# A nanobody against a pyridoxamine 5'-phosphate oxidase domain protein

The surface this nanobody covers runs from a group of strands across a neighboring helix and into the loop that follows it. It belongs to a pyridoxamine 5'-phosphate oxidase putative domain-containing protein from a Rhodospirillaceae bacterium. All structures and effects on binding described here are computed by a model, and none is measured.

Target sequence: MPDSDQSVTPGAMSETQLMKFLARGEVCRVSCLDDDGWPYAAPVWHAYEDGGLYLVGREEARWAHYMSRNPQVFACIDTVVEPNKVLIKGLAEIIETPNIGGKWVPIARRMATRYLGPDGPTYLEPTMNDPRWLIFIRPESIKTWTGNFSRLQ

Starting nanobody: QVQLVESGGGLVQAGGSLRLSCAASGRISENSYIGWFRQAPGKEREFVAVVKQSNGSTDYAHSVKGRFTISRDNAKNTVYLQMNSLKPEDTAVYYCAVLEDDDGPGLKQYWGQGTQVTVSS

Here is the predicted structure of the unmutated complex.
């Protein structure tokens, strides 16, 4: 009979660890290039689905406008206390330009549940008449790190 | 650090009217929505009405359209909910909320403590 201990050695995340970590609602720090070629970074909600990151942005979001002009992006998702991080180099794809009621709606509702809890979609509802971008970051590489803290529970 | 204080709740007969007030203190961004949610016993909290700070546009839950009117006194950072043609189904605790939808990490929210509205049949 296997007597396997659930020890977590520091290093790259397994696929299971990665999916669990990305489901936790840690803030994504996405960076892109502004029109002058300087890095621009913004904290955003994300949804890791279909092998990449969905982002939903207000019509005025500067990061969405920059990504529409230069798709090279980098995303960092980490924690303050736990030694966990996910680094994504990728290309932004504009799935939808700003609209009301488009494909971004069910994604934004899932984000609201994850970041705000079961009542999140209710709190999002008053904002749904403001137009939104839907952007997908397709990874070219994903680098991960996890430490031993998770084995204590 | 936004603080919200509701007032104006009470007991009223069906068909009657009430006016709720929400006084907001602290800094409220121009990208905020100020409005009302309600929660009846044993039910989930639901959206009632909202006004967008930047342009004054309003939105209402279908169940209150035509009966409730949200308005804002810009000088006093106060939002009002005029509730007409009240029904027993409107009985709930009414919460004032500020919802901030900006470029940052999603929706920020601030809540008042609520005011009871009871509509008797």
């Amino acid at each position: 009979m296997p007597d396997s201990d659930q020890s977590v050695t520091p290093g790259a995340m397994s696929e299971t660890q990665l999916m669990k970590f990305l489901a936790r609602g840690e803030v994504c720090r996405v960076s892109c290039l502004d029109d002058d070629g300087w890095p621009y970074a913004a904290p955003v909600w994300h949804a890791y689905e279909d092998g990449g990151l969905y982002l939903v942005g207000r019509e005025e979001a500067r990061w969405a406008h920059y990504m529409s002009r230069n798709p090279q992006v980098f995303a960092c998702i980490d924690t303050v206390v736990e030694p966990n991080k996910v680094l994504i180099k990728g290309l932004a794809e504009i799935i939808e330009t700003p609209n009301i009621g488009g494909k971004w709606v069910p994604i934004a509702r899932r984000m609201a549940t994850r970041y705000l809890g079961p009542d999140g979609p209710t709190y999002l509802e008053p904002t749904m008449n403001d137009p939104r971008w839907l952007i997908f970051i397709r990874p070219e590489s994903i680098k991960t790190w996890t430490g031993n803290f998770s084995r204590l529970q | 650090q936004v603080q919200l204080v509701e007032s104006g709740g009470g007991l009223v007969q069906a068909g009657g009217s009430l006016r709720l007030s929400c006084a907001a203190s602290g800094r409220i961004s121009e990208n905020s929505y100020i409005g009302w949610f309600r929660q009846a016993p044993g039910k989930e909290r639901e959206f009632v009405a909202v006004v967008k700070q930047s342009n004054g546009s309003t939105d209402y839950a279908h169940s209150v359209k035509g009966r409730f009117t949200i308005s804002r006194d810009n000088a006093k950072n106060t939002v009002y909910l005029q509730m007409n043609s009240l029904k027993p189904e409107d009985t709930a605790v009414y919460y004032c909320a500020v919802l901030e939808d900006d470029d940052g990490p999603g929706l920020k929210q601030y809540w008042g403590q609520g005011t009871q509205v009871t509509v008797s049949s």

Residues are numbered sequentially along each chain, without an antibody numbering scheme. At the start, the binder's framework residues Phe37, Phe47 and Trp111 lie against the target helix carrying Tyr123 and Pro126. CDR1 and CDR2 reach the target's Asp130, while CDR3 extends toward its Trp45, Arg58 and Arg132. Each step alters the best design so far, called the incumbent.

## The base of CDR3 and CDR1

Step 1, L99Y, makes the nanobody less likely to bind, by the model. The binder's Leu99, early in CDR3, rests against the target's Pro126. With tyrosine there, the model cannot place the binder reliably, so new contacts cannot be read. The larger ring may crowd the site. The starting design remains the incumbent.

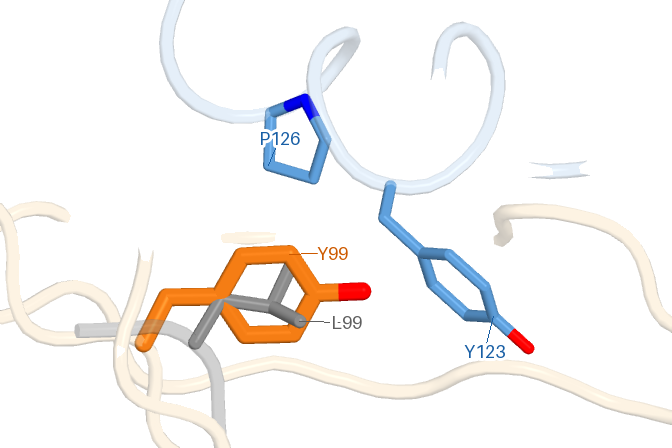
L99Y near the target's Tyr123 and Pro126, with the old side chain gray, the new one orange and target residues blue. In every panel, a dashed line is a polar contact in that particular model; the discussion ignores those that don't recur across predictions.

Step 2 is Y33H in CDR1, and the model finds the result far more likely to bind. The binder's Tyr33 touches the target's Thr127 and Asp130 and hydrogen-bonds to the latter. Histidine keeps only the Thr127 contact, and the binder's Asp101 no longer sits close to the like-charged Asp130. Less repulsion and a more compact ring may help, though the contacts hardly explain so large a gain. This design becomes the incumbent.

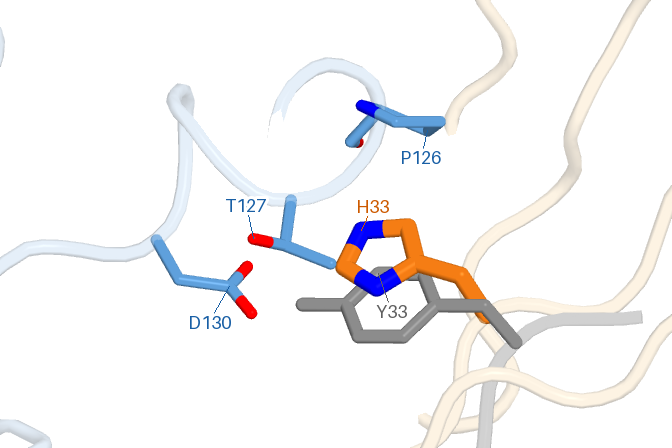
Y33H beside the target's Pro126, Thr127 and Asp130.

## CDR3 and CDR2 along the strands and helix

With G106Y in step 3, predicted binding becomes far less likely. The binder's Gly106 only grazes the target's Trp45, and tyrosine adds just a glancing contact with the target's Val27. Elsewhere, the binder's Phe47 and Asp101 gain contacts with the target's Glu125 and Arg58, respectively. The loss is not evident from these contacts; CDR3 may need glycine's flexibility here. Gly106 stays.

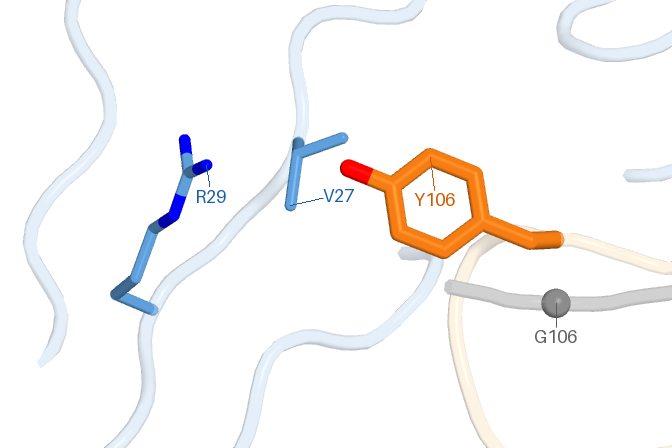
G106Y with the target's Val27 and Arg29, the old binder laid onto the new pose.

Step 4 brings V50F in CDR2, which the model rates more likely to bind. Both side chains meet the target's Pro126, but an aromatic ring offers proline a broader face. The binder's His33 also gains a hydrogen bond to the target's Asp130, and its Leu99 reaches the target's Thr127, suggesting a closer fit. Phe50 is carried forward.

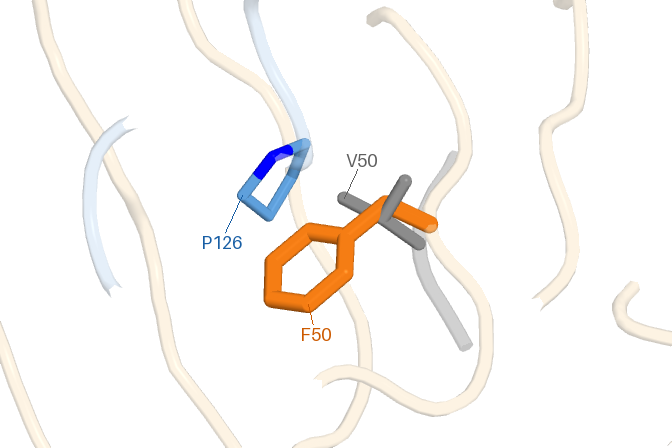
V50F next to the target's Pro126.

In step 5, D101E/P105L yields a design more likely to bind, by the model. The binder's Glu101 keeps the salt bridge to the target's Arg132 and adds contact with Arg58, though it comes near the negative Asp130. At binder position 105, proline lies against the target's Val27, Pro43 and Val44, whereas leucine settles among Trp45, Val56, Ala108 and Leu124, a hydrophobic pocket suited to its branched side chain.

The binder's Asp103 gains backbone hydrogen bonds with the target's Arg58 and Trp63 and touches Ala61, while Leu99 loses its contact with the target's Thr127. Both changes enter the incumbent, and neither can be credited alone.

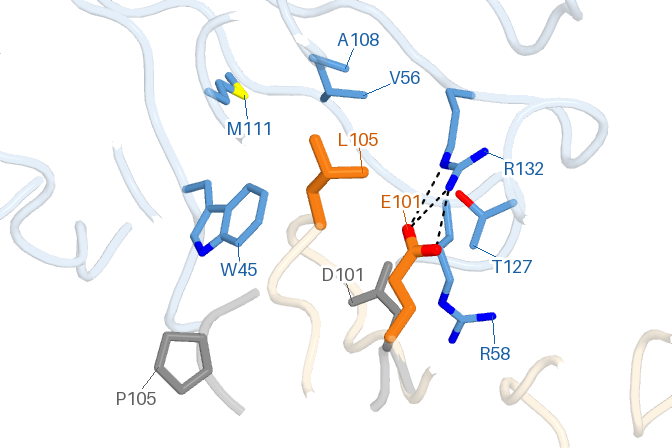
D101E/P105L with the target's Trp45, Val56, Arg58, Ala108, Met111, Thr127 and Arg132, the old binder laid onto the new pose.

Step 6, the reversion F50V, leaves the nanobody far less likely to bind in the model. Valine still reaches the target's Pro126, but the hydrogen bond from the binder's His33 to the target's Asp130 disappears. This mirrors step 4 and suggests that the ring helps position the neighboring CDR1. The incumbent keeps Phe50.

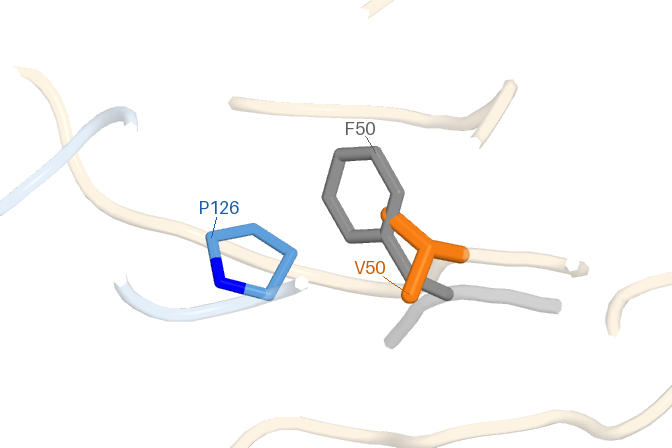
F50V at the target's Pro126.

## The middle of CDR3

Step 7 introduces G104E, and the predicted chance of binding falls sharply. The binder's Gly104 forms a backbone-to-backbone hydrogen bond with the target's Trp45. Glutamate instead hydrogen-bonds to the target's Tyr40 and lies against Ala42 and Pro43. The binder's Asp103 loses its backbone pairing with the target's Arg58, and Leu107 leaves the target's Trp45. Accommodating a side chain seems to displace the loop, and the change is dropped.

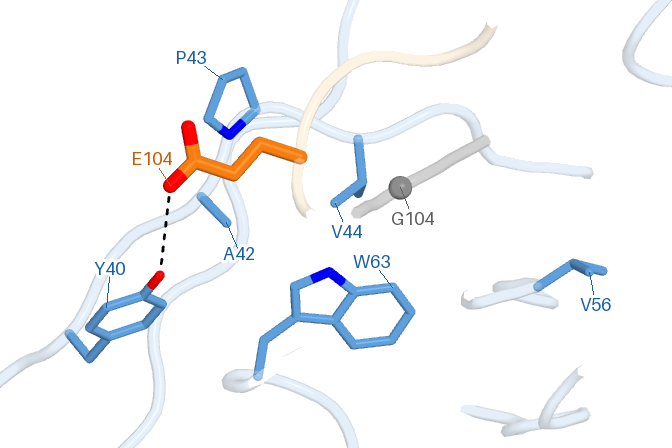
G104E among the target's Tyr40, Ala42, Pro43, Val44, Val56 and Trp63.

G104H/L107F, in step 8, is far less likely to bind according to the model. The binder's His104 makes the same substitute contacts as glutamate, and the backbone bonds to the target's Trp45 and Arg58 again vanish. The binder's Leu105 shifts from the target's Trp45 and Val56 toward Val27 and Pro43. Phe107 keeps leucine's target partners: Trp45, Leu116, Tyr123 and Leu124. The resemblance to step 7 points to position 104, although L107F is not tested alone. Neither change is kept.

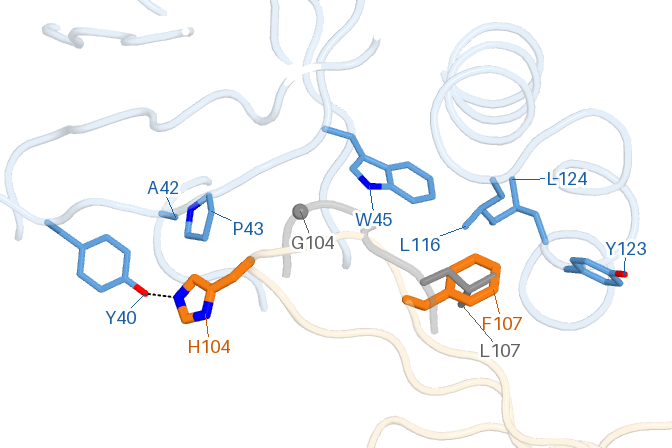
G104H/L107F with the target's Tyr40, Ala42, Pro43, Trp45, Leu116, Tyr123 and Leu124.

The model judges step 9, L99R/D103E, far less likely to bind. In the incumbent, Leu99 touches the target's Pro126, while Asp103 forms a salt bridge with the target's Arg58 alongside its backbone bonds. The variant has no dependable modelled placement. A charge beside the proline or a longer acid at 103 could each disturb the fit, but their effects cannot be separated. The incumbent stands.

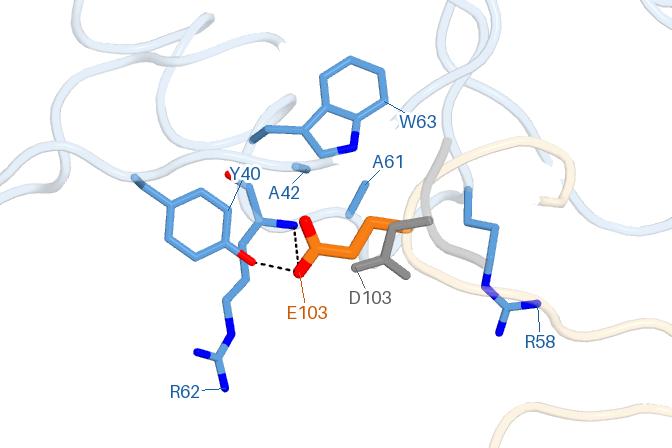
D103E, one of this step's changes, near the target's Tyr40, Ala42, Arg58, Ala61, Arg62 and Trp63.

Step 10, L105Y, lowers the modelled likelihood of binding. Tyrosine retains leucine's pocket contacts and extends to the target's Arg132, and the binder's His33 gains a hydrogen bond to the backbone of the target's Pro126. However, the binder's Asp103 loses its backbone pairing with the target's Arg58. The larger side chain may fit only by shifting the loop, and Leu105 remains.

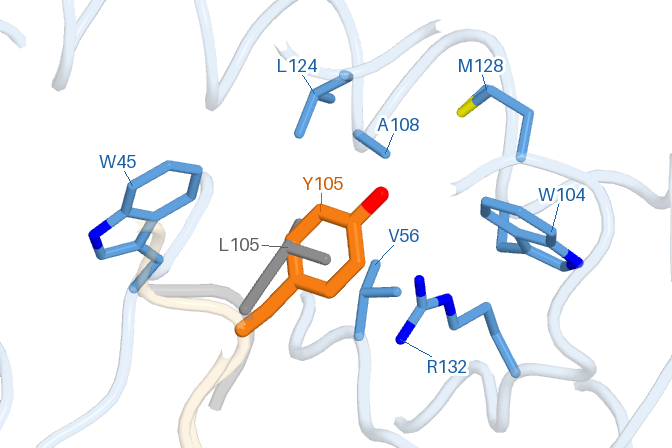
L105Y among the target's Trp45, Val56, Trp104, Ala108, Leu124, Met128 and Arg132.

After D103Y/L107K in step 11, binding is far less likely, by the model. No trustworthy pose emerges. Tyrosine removes the binder's charge partner for the target's Arg58, and lysine introduces a charge where Leu107 lies among hydrophobic and aromatic target residues. Either could account for the loss, and both are discarded.

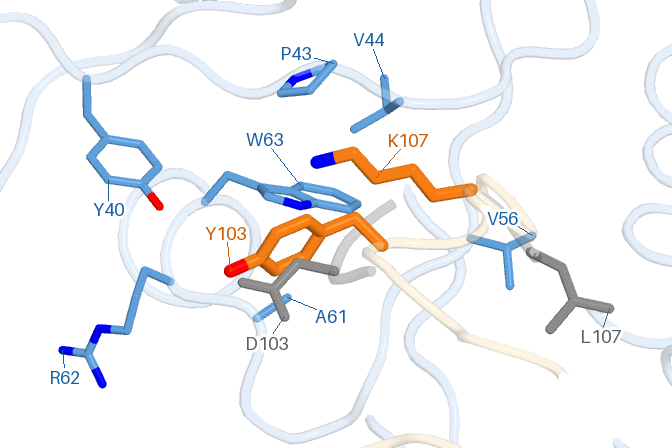
D103Y/L107K with the target's Tyr40, Pro43, Val44, Val56, Ala61, Arg62 and Trp63.

## Around the target's Arg58, Pro126 and Arg132

Step 12 is E101F, which the model considers far less likely to bind. Phenylalanine touches the target's Thr127 but gives up the Arg132 salt bridge and the Arg58 contact. The binder's Lys52 also loses its close fit against the target's Asp130. An acid between the arginines appears worth the nearby like charge, so Glu101 stays.

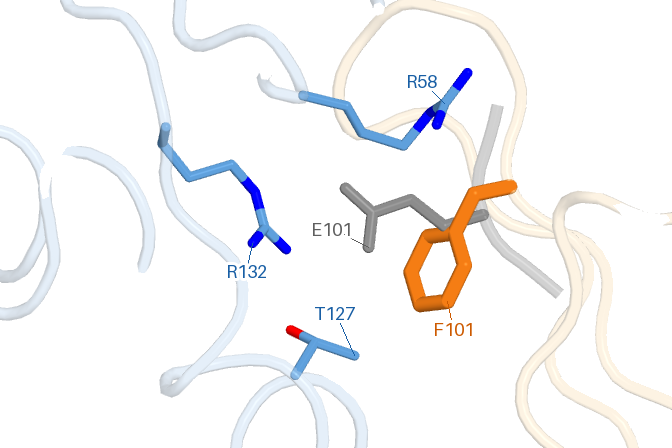
E101F beside the target's Arg58, Thr127 and Arg132.

H33N in step 13 greatly reduces the predicted chance of binding. The binder's His33 rests on the target's Thr127 and hydrogen-bonds to Asp130, while asparagine merely brushes Pro126 and Thr127. Together with step 2, this suggests that histidine has a fitting size, between asparagine and tyrosine. His33 is retained.

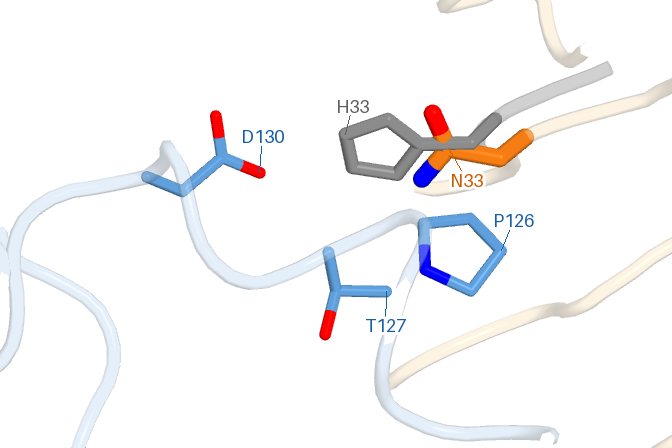
H33N near the target's Pro126, Thr127 and Asp130.

In step 14, L99S gives a nanobody that the model finds far less likely to bind. Serine trades leucine's firm contact with the target's Pro126 for faint ones with Pro126 and Tyr123. The binder's His33 gains contact with that proline and a hydrogen bond to its backbone, apparently without replacing the lost hydrophobic surface. Leu99 is kept.

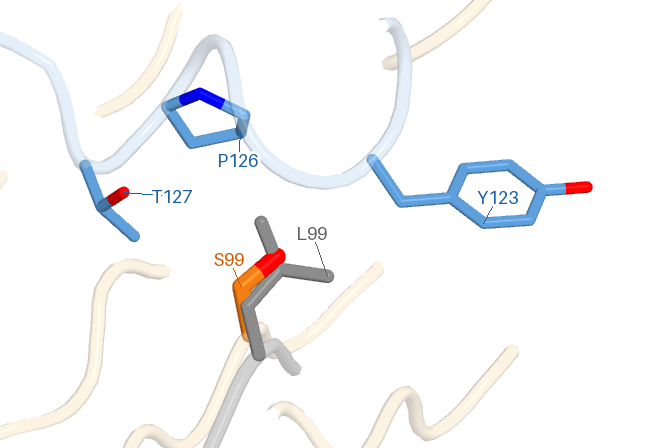
L99S with the target's Tyr123, Pro126 and Thr127.

Step 15, D103R, comes out less likely to bind in the model. The binder's Asp103 engages the target's Arg58, Ala61 and Trp63; arginine instead lies against Pro43 and pairs its backbone with Trp45. Reversing the charge removes the salt bridge and probably redirects the loop. The incumbent is unchanged.

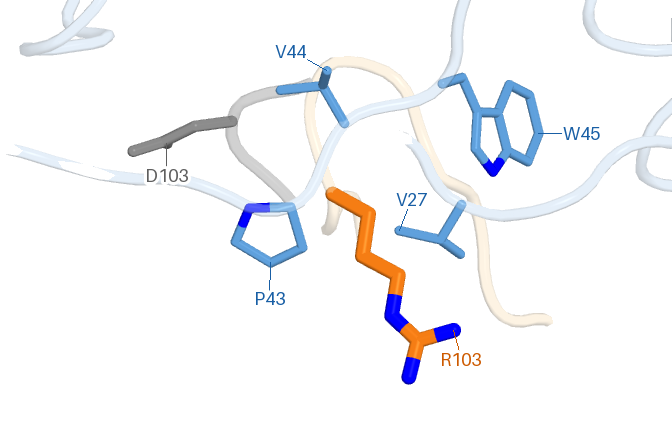
D103R with the target's Val27, Pro43, Val44 and Trp45, the old binder laid onto the new pose.

## What the predictions favor at this surface

The best design overall is the incumbent from step 5, carrying Y33H/V50F/D101E/P105L. By the model, it is far more likely to bind than the start, and its interface is predicted with confidence.

Final nanobody: QVQLVESGGGLVQAGGSLRLSCAASGRISENSHIGWFRQAPGKEREFVAFVKQSNGSTDYAHSVKGRFTISRDNAKNTVYLQMNSLKPEDTAVYYCAVLEEDDGLGLKQYWGQGTQVTVSS

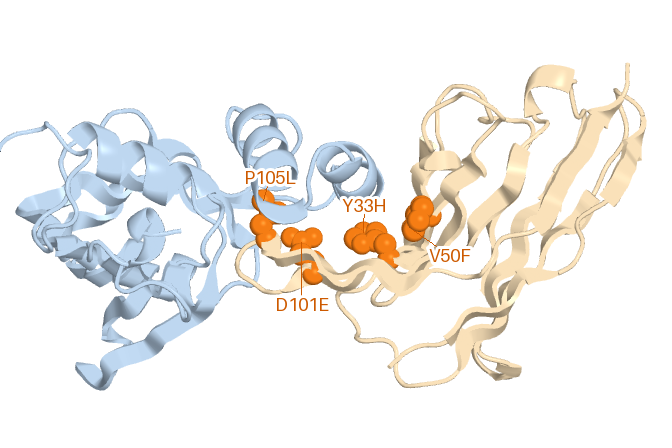
The whole final complex, with the target pale blue, the binder pale orange and side chains that differ from the start shown as orange spheres.

Around the target's Pro126, the predictions favor an aromatic ring at binder position 50 and leucine at 99, beside framework aromatics that cover the helix. Histidine at 33 suits the target's Thr127 and Asp130, with the binder's Lys52 supplying a salt bridge to that aspartate.

Toward the target's Arg132 and Arg58, they favor acids at binder positions 101 and 103. Leucines at 105 and 107 cover the hydrophobic surface around the target's Trp45 and Leu124, although 107 is never changed alone. Glycine at 104 appears to permit backbone pairing with that tryptophan, and glycine is also preferred at 106.

The predictions argue against bulky replacements for those glycines, removing either acid, tyrosine or serine at 99, and tyrosine at 105. Here, new side-chain contacts repeatedly fail to improve predicted binding when CDR3 loses its backbone hydrogen bonds to the target.